# Designing a minibinder for ATG12

The target is the ubiquitin-like protein ATG12 from Candida tenuis.

Target sequence: MFLDSLVHDEKITIRFKAVGSTPSVNPKIFKISSSSSVSVLIKFLCNRLKSKTIYVYISNSFQPNPDENLGQLYQMFGVNNELIINYCNSIAFG

Starting binder: SRIKKILIELINAIYNAKSEKEREKYAKQFEEVYKEFKKKGYSSKEIKNLLKKYFFETKDLEIKYHFFRLLKLVFAQ

Computed backbone of the complex, before any changes:
């Protein structure tokens, strides 16, 4: 039986950075399962900020798809053991 | 190795290309050469680091898109 080996239980560290006038979230640093998708992160931000729509970006420019895996994004774009996620309540960088 | 050097040169060519037509050409060449690189089992660490560096440095969304595609390729199993 290898149920433990089938679960990717690793946590990754997310650092939230508000864009422009978007309210800050507290805490700015958040740990989440590496198996989680961007959509889970968006849902978390919507709940925390009491907003129906939150947009997330990497590098203040690139909007990942909601289906993208956070663990994979962390591997590709992580800096100093953190994945930096820019967020705002309106479409940005366009 | 020679094949790794070619990949690095293609990454630099994408970053410095003057047109989207050139960038797409170099990106396709990267994909083709990377297939052989992967078959030989070479470490992709240096390639990954350079792709990340350029992705974060550029402000050009078209260039970022190409590096995002290549990062997905290189991190794929």
């Amino acid at each position: 039986m290898f149920l433990d080996s089938l679960v990717h239980d690793e946590k990754i560290t997310i650092r939230f950075k508000a864009v422009g006038s978007t309210p800050s979230v507290n805490p700015k640093i958040f740990k989440i399962s590496s198996s989680s998708s961007v959509s889970v992160l968006i849902k978390f931000l919507c709940n925390r900020l009491k907003s129906k729509t939150i947009y997330v970006y990497i590098s203040n420019s690139f909007q990942p798809n909601p289906d993208e895996n956070l663990g994979q994004l962390y591997q590709m774009f992580g800096v100093n053991n953190e994945l930096i996620i820019n967020y705002c309540n309106s479409i940005a960088f366009g | 190795s020679r094949i790794k050097k070619i990949l690095i040169e293609l990454i630099n060519a994408i970053y410095n290309a003057k047109s989207e037509k050139e960038r797409e050409k170099y990106a396709k060449q990267f994909e083709e050469v990377y297939k052989e690189f992967k078959k030989k089992g070479y470490s992709s660490k240096e390639i990954k680091n350079l792709l990340k560096k350029y992705f974060f440095e550029t402000k050009d969304l078209e260039i970022k898109y190409h590096f995002f595609r290549l990062l997905k390729l290189v991190f794929a199993q």

Every structure and binding outcome here is computed, not measured.

## 1. K52N/F56L

Problem: Does K52N/F56L make the association less stable than in the starting design, our first reference?

Solution: No, predicted stability is about the same. The binder's K52 hydrogen-bonds to the backbone of target Q75, and F56 rests against target S59, F77 and V79. Neither replacement makes a lasting contact, but the binder docks differently, which may compensate. The reference stays.

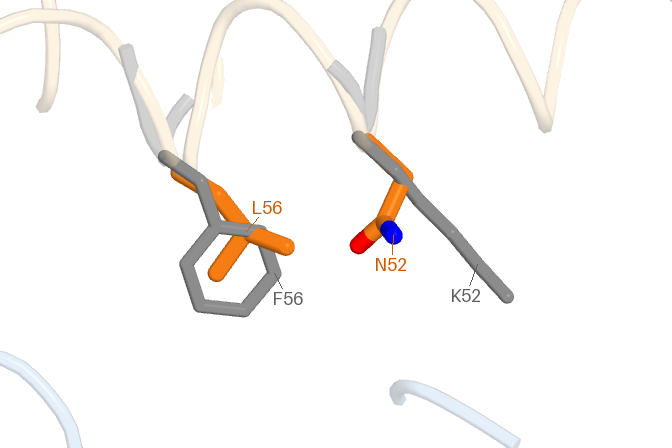
K52N/F56L with the old binder laid onto the new pose, old side chains gray and new ones orange; target residues, blue in close-ups, are too distant to draw. Dashes in these pictures mark polar contacts in a single prediction; the discussion ignores those that don't recur across predictions.

## 2. K52R

Problem: How does K52R fare against the reference?

Solution: It fares far better in the prediction and becomes the reference. Lysine's hydrogen bond to the target's Q75 backbone gives way to bonds with the M76 and G78 backbone. Arginine's broad guanidinium group probably suits this spot because it can bridge several carbonyls. Binder K64 also gains contact with target F62.

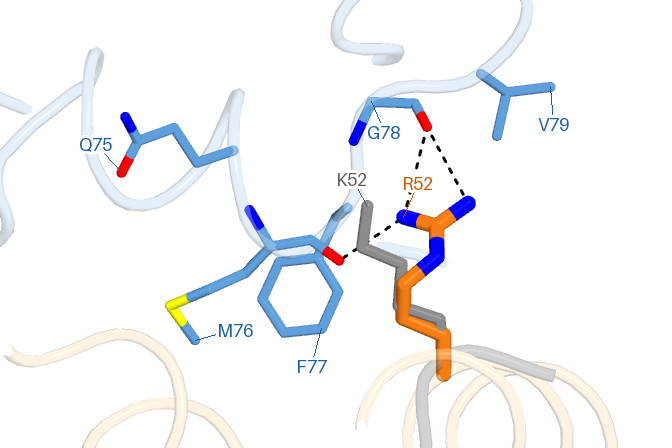
K52R beside target Q75, M76, F77, G78 and V79.

## 3. K5R/F75V

Problem: Tighter or looser binding after K5R/F75V?

Solution: Tighter, as modelled, and both mutations carry forward. Binder position 5 has no persistent target contact either way. V75 keeps phenylalanine's contacts with target Q75 and M76 and adds Q72, while binder K48 gains a hydrogen bond to the Q75 backbone. The smaller side chain may let the binder settle closer, though neither mutation is tested alone.

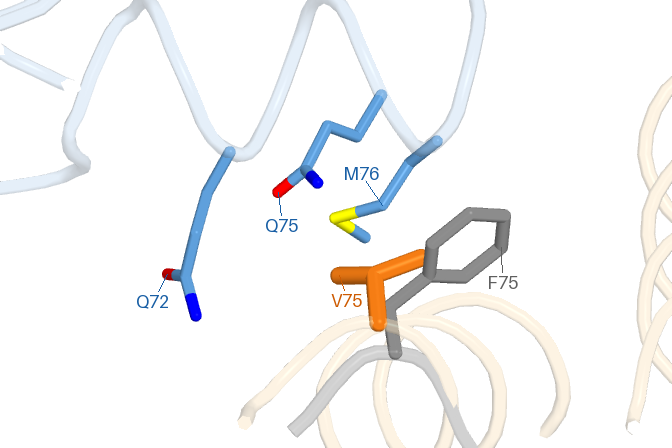
F75V beside target Q72, Q75 and M76.

## 4. F56T/K64Y

Problem: Would F56T/K64Y be an upgrade for binding?

Solution: No, a large predicted downgrade, with no reliable docking. Threonine offers less surface than F56 to target S59 and F77, and tyrosine replaces a flexible lysine that hydrogen-bonds to S59. Either could be responsible.

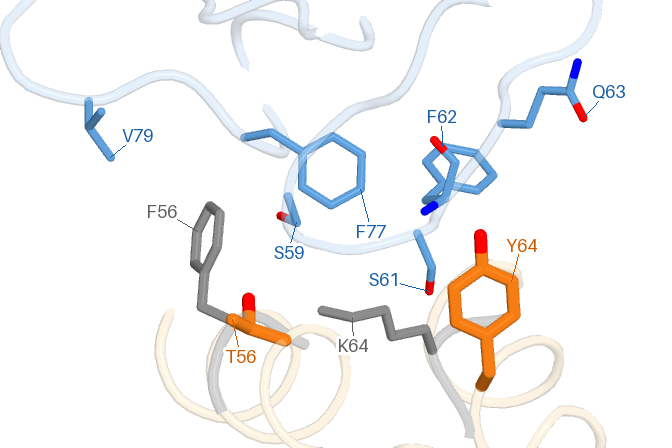
F56T/K64Y beside target S59, S61, F62, Q63, F77 and V79.

## 5. F68L/K72R

Problem: Is complex formation favoured or disfavoured by F68L/K72R?

Solution: Strongly disfavoured in the model. Binder F68, on helix 4, touches target F62, E68, L73, M76 and F77; leucine reaches only the two phenylalanines. R72 preserves the salt bridge to target E68 but loses Q72. Binder L61 and K64 also lose their contacts around target S59 and S61, suggesting that the helix shifts.

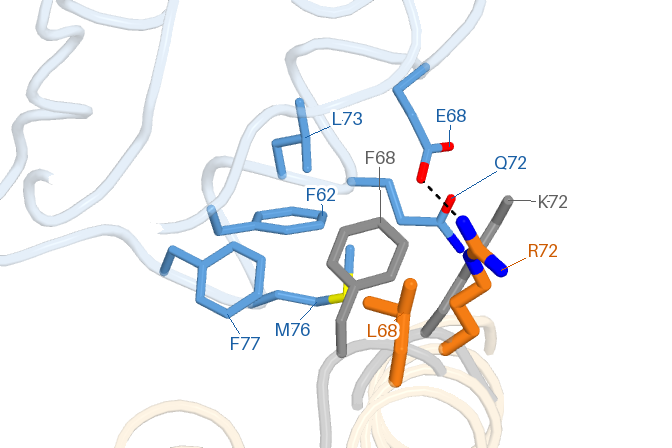
F68L/K72R beside target F62, E68, Q72, L73, M76 and F77.

## 6. F37Y

Problem: Does F37Y destabilise the association?

Solution: No, computed stability is about the same. This helix 2 position makes no sustained target contact with or without the hydroxyl. The reference keeps F37.

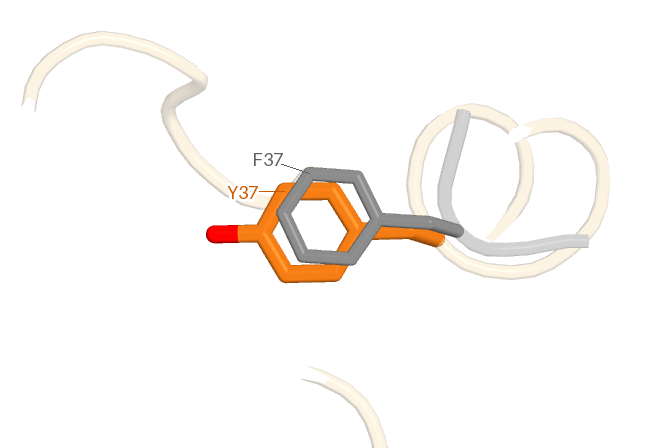
F37Y, with no target residue near enough to draw.

## 7. F56P

Problem: How does F56P compare with the reference?

Solution: It is predicted to fare far worse, and its placement is uncertain. Proline removes the ring lying against target S59 and F77. It also lacks a backbone NH, so it may distort the binder's helix 3.

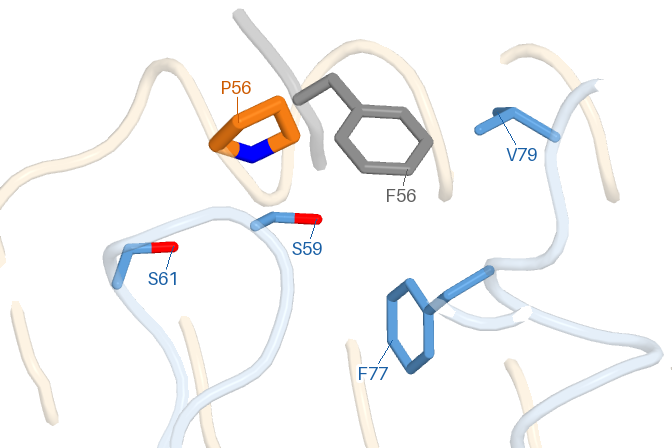
F56P beside target S59, S61, F77 and V79.

## 8. F68A/K72V

Problem: Does F68A/K72V tighten or loosen binding?

Solution: Predicted binding is much looser, with no dependable pose. Alanine cannot span the largely hydrophobic patch under binder F68, and valine cannot form a salt bridge with target E68. Both losses could contribute.

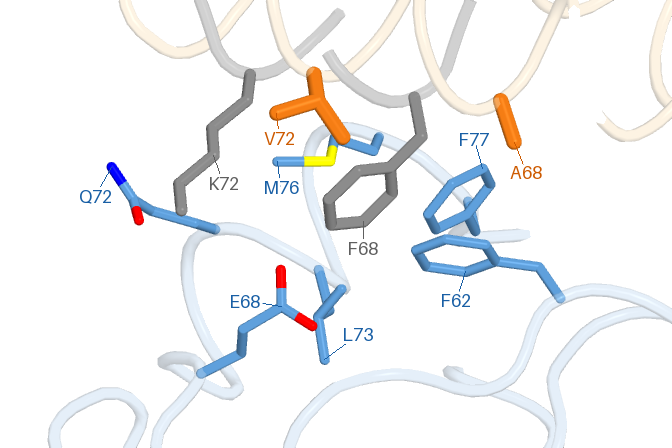
F68A/K72V beside target F62, E68, Q72, L73, M76 and F77.

## 9. K48L/F55Y

Problem: Suppose someone swaps in K48L/F55Y. Is that an upgrade?

Solution: No, the model shows a steep downgrade and no convincing complex. Leucine cannot reproduce K48's hydrogen bond to the target's Q75 backbone. Binder F55 nestles against target I58, F62 and F77, where an added hydroxyl may lack room or a partner.

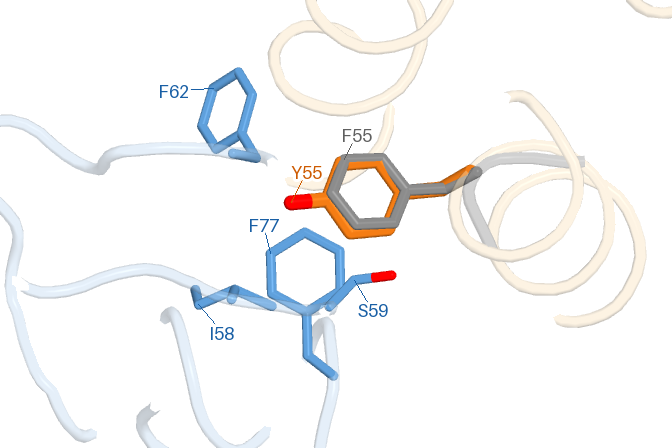
F55Y laid onto the earlier design's pose, beside target I58, S59, F62 and F77.

## 10. F68W

Problem: Does F68W favour or disfavour complex formation?

Solution: It heavily disfavours it in the prediction. Tryptophan retains target F62 and F77 but loses E68, L73 and M76. Binder F55 picks up target S59, while the salt bridge from binder K72 breaks. The larger ring apparently cannot sit as phenylalanine does.

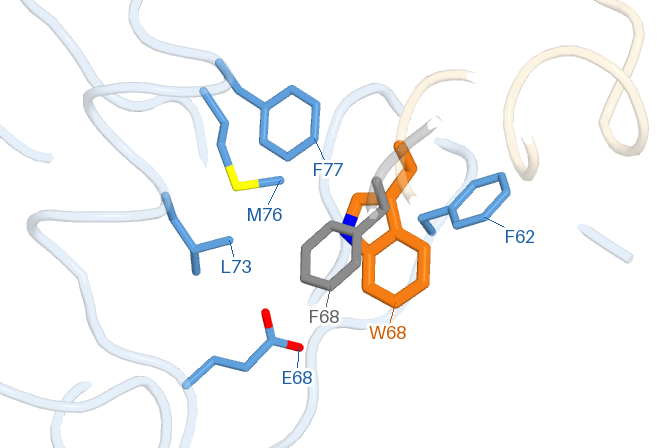
F68W beside target F62, E68, L73, M76 and F77.

## 11. K48L/Y65K

Problem: Is the association less stable with K48L/Y65K?

Solution: Yes, it is predicted to be far less stable, with no clear binding mode. Binder Y65 only grazes target F62, whereas K48L again removes the bond to the Q75 backbone. That casts suspicion on K48L, although it is never tested alone.

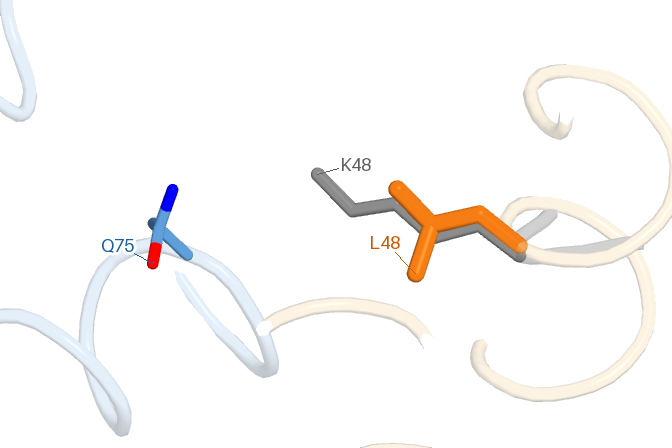
K48L laid onto the earlier design's pose, beside target Q75.

## 12. Y65R/A76S

Problem: How does the Y65R/A76S candidate fare?

Solution: It fares better in the model and becomes the reference. R65 brushes target F62 much as tyrosine does. At binder position 76, serine's hydroxyl turns a marginal contact with target Q72 into a hydrogen bond. That plausibly explains the gain, but the two mutations are not separated.

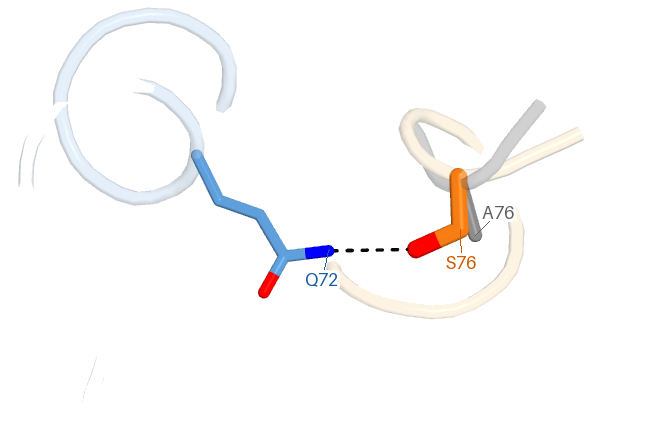
A76S beside target Q72.

## 13. K64W/R65W

Problem: Tighter or looser with K64W/R65W?

Solution: Far looser by prediction, and the docking is unreliable. Binder K64 lies along target S61 and F62, with R65 at the fringe. Two bulky rings may crowd a loop that accommodates flexible side chains.

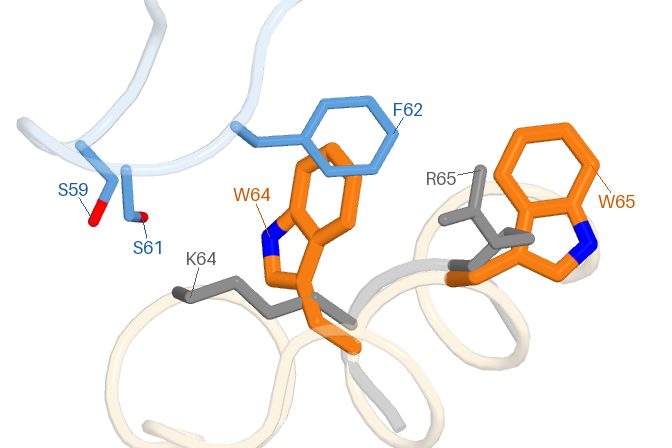
K64W/R65W laid onto the earlier design's pose, beside target S59, S61 and F62.

## 14. F68I/K72T

Problem: Would swapping in F68I/K72T upgrade binding?

Solution: No, it is a major computed downgrade, without a trustworthy pose. Isoleucine is hydrophobic but lacks F68's flat ring, and threonine has neither the reach nor the charge to pair with target E68. Both are also beta-branched, which may weaken the helix.

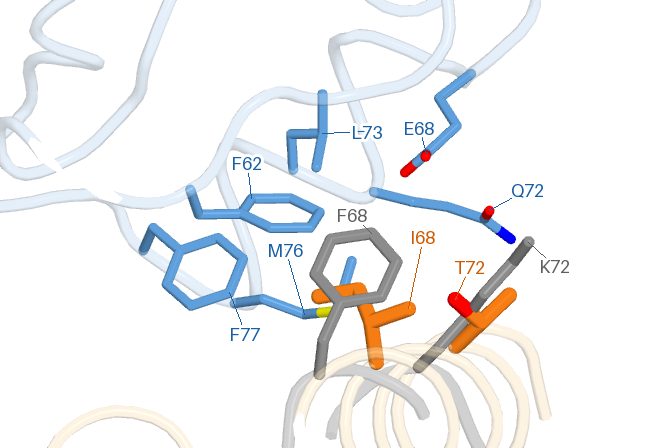
F68I/K72T beside target F62, E68, Q72, L73, M76 and F77.

## 15. R52K/V75E

Problem: Is the complex favoured or disfavoured by R52K/V75E?

Solution: Strongly disfavoured, as modelled, with no credible docking. Reverting to lysine gives up the arginine that bonds to the target's M76 and G78 backbone, undoing candidate 2. Glutamate also puts a charge where valine sits against target Q72, Q75 and M76, which may add to the cost.

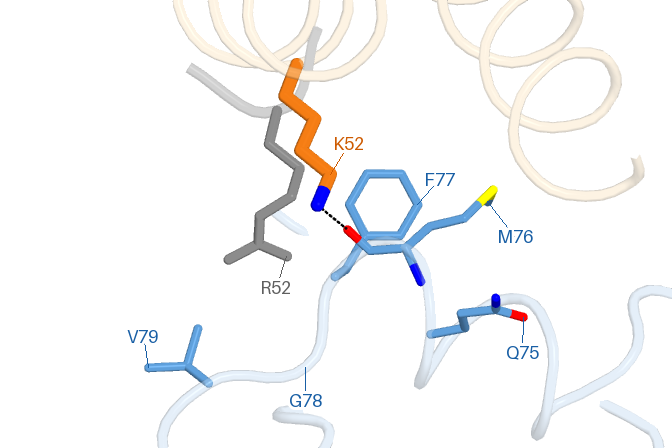
R52K beside target Q75, M76, F77, G78 and V79.

## 16. R65P/F68L

Problem: Does R65P/F68L make the association less stable?

Solution: Yes, predicted stability falls sharply. Binder L68 touches only target M76, P65 makes no lasting contact, and binder L61 and K64 lose their hold on the loop carrying target S61 and F62. Proline may kink helix 4, compounding the loss of the ring.

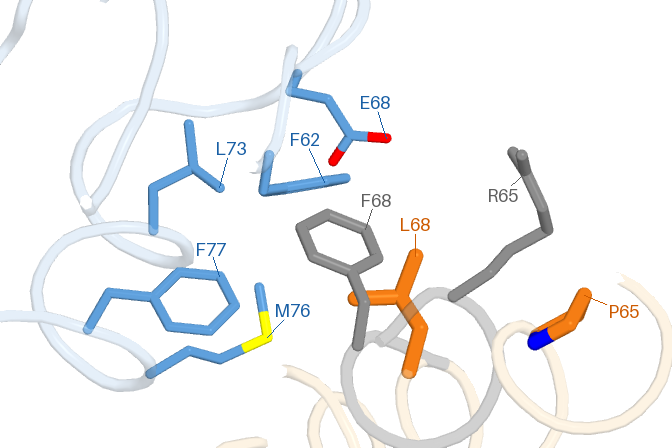
R65P/F68L beside target F62, E68, L73, M76 and F77.

## What ATG12 wants from a binder

The best design is candidate 12, carrying K5R/K52R/Y65R/F75V/A76S. It is predicted to bind far better than the start, with a confidently modelled interface.

Final sequence: SRIKRILIELINAIYNAKSEKEREKYAKQFEEVYKEFKKKGYSSKEIKNLLRKYFFETKDLEIKRHFFRLLKLVVSQ

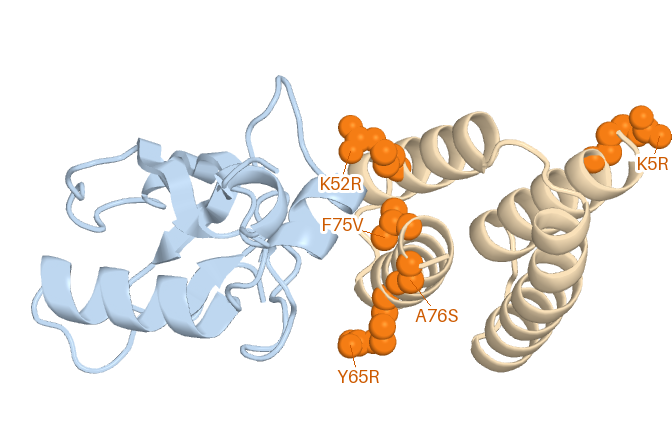
The final complex, with the target pale blue, the binder pale orange and side chains that differ from the start as orange spheres.

The predictions favour a hydrophobic centre, with binder F55, F56, F68 and L71 covering target F62, M76 and F77. Position 68 appears to need phenylalanine: tryptophan alone fares far worse, as does every pair containing a smaller residue there. Leucine at 56 breaks even only in a different pose, alongside K52N.

Around that centre, they favour polar side chains with specific partners. Binder R52 bonds to the target's M76 and G78 backbone and gives the clearest individual gain. Binder K48 bonds to the Q75 backbone, K72 pairs with target E68, and S76 bonds to target Q72. Compact V75 sits against the target's helix, while L61 and K64 line its S61 loop.

The predictions argue against proline in the binding helices and, less certainly because the mutations come in pairs, against bulky rings at binder 64, tyrosine at 55, a negative charge at 75, or losing the lysines at 48 and 72.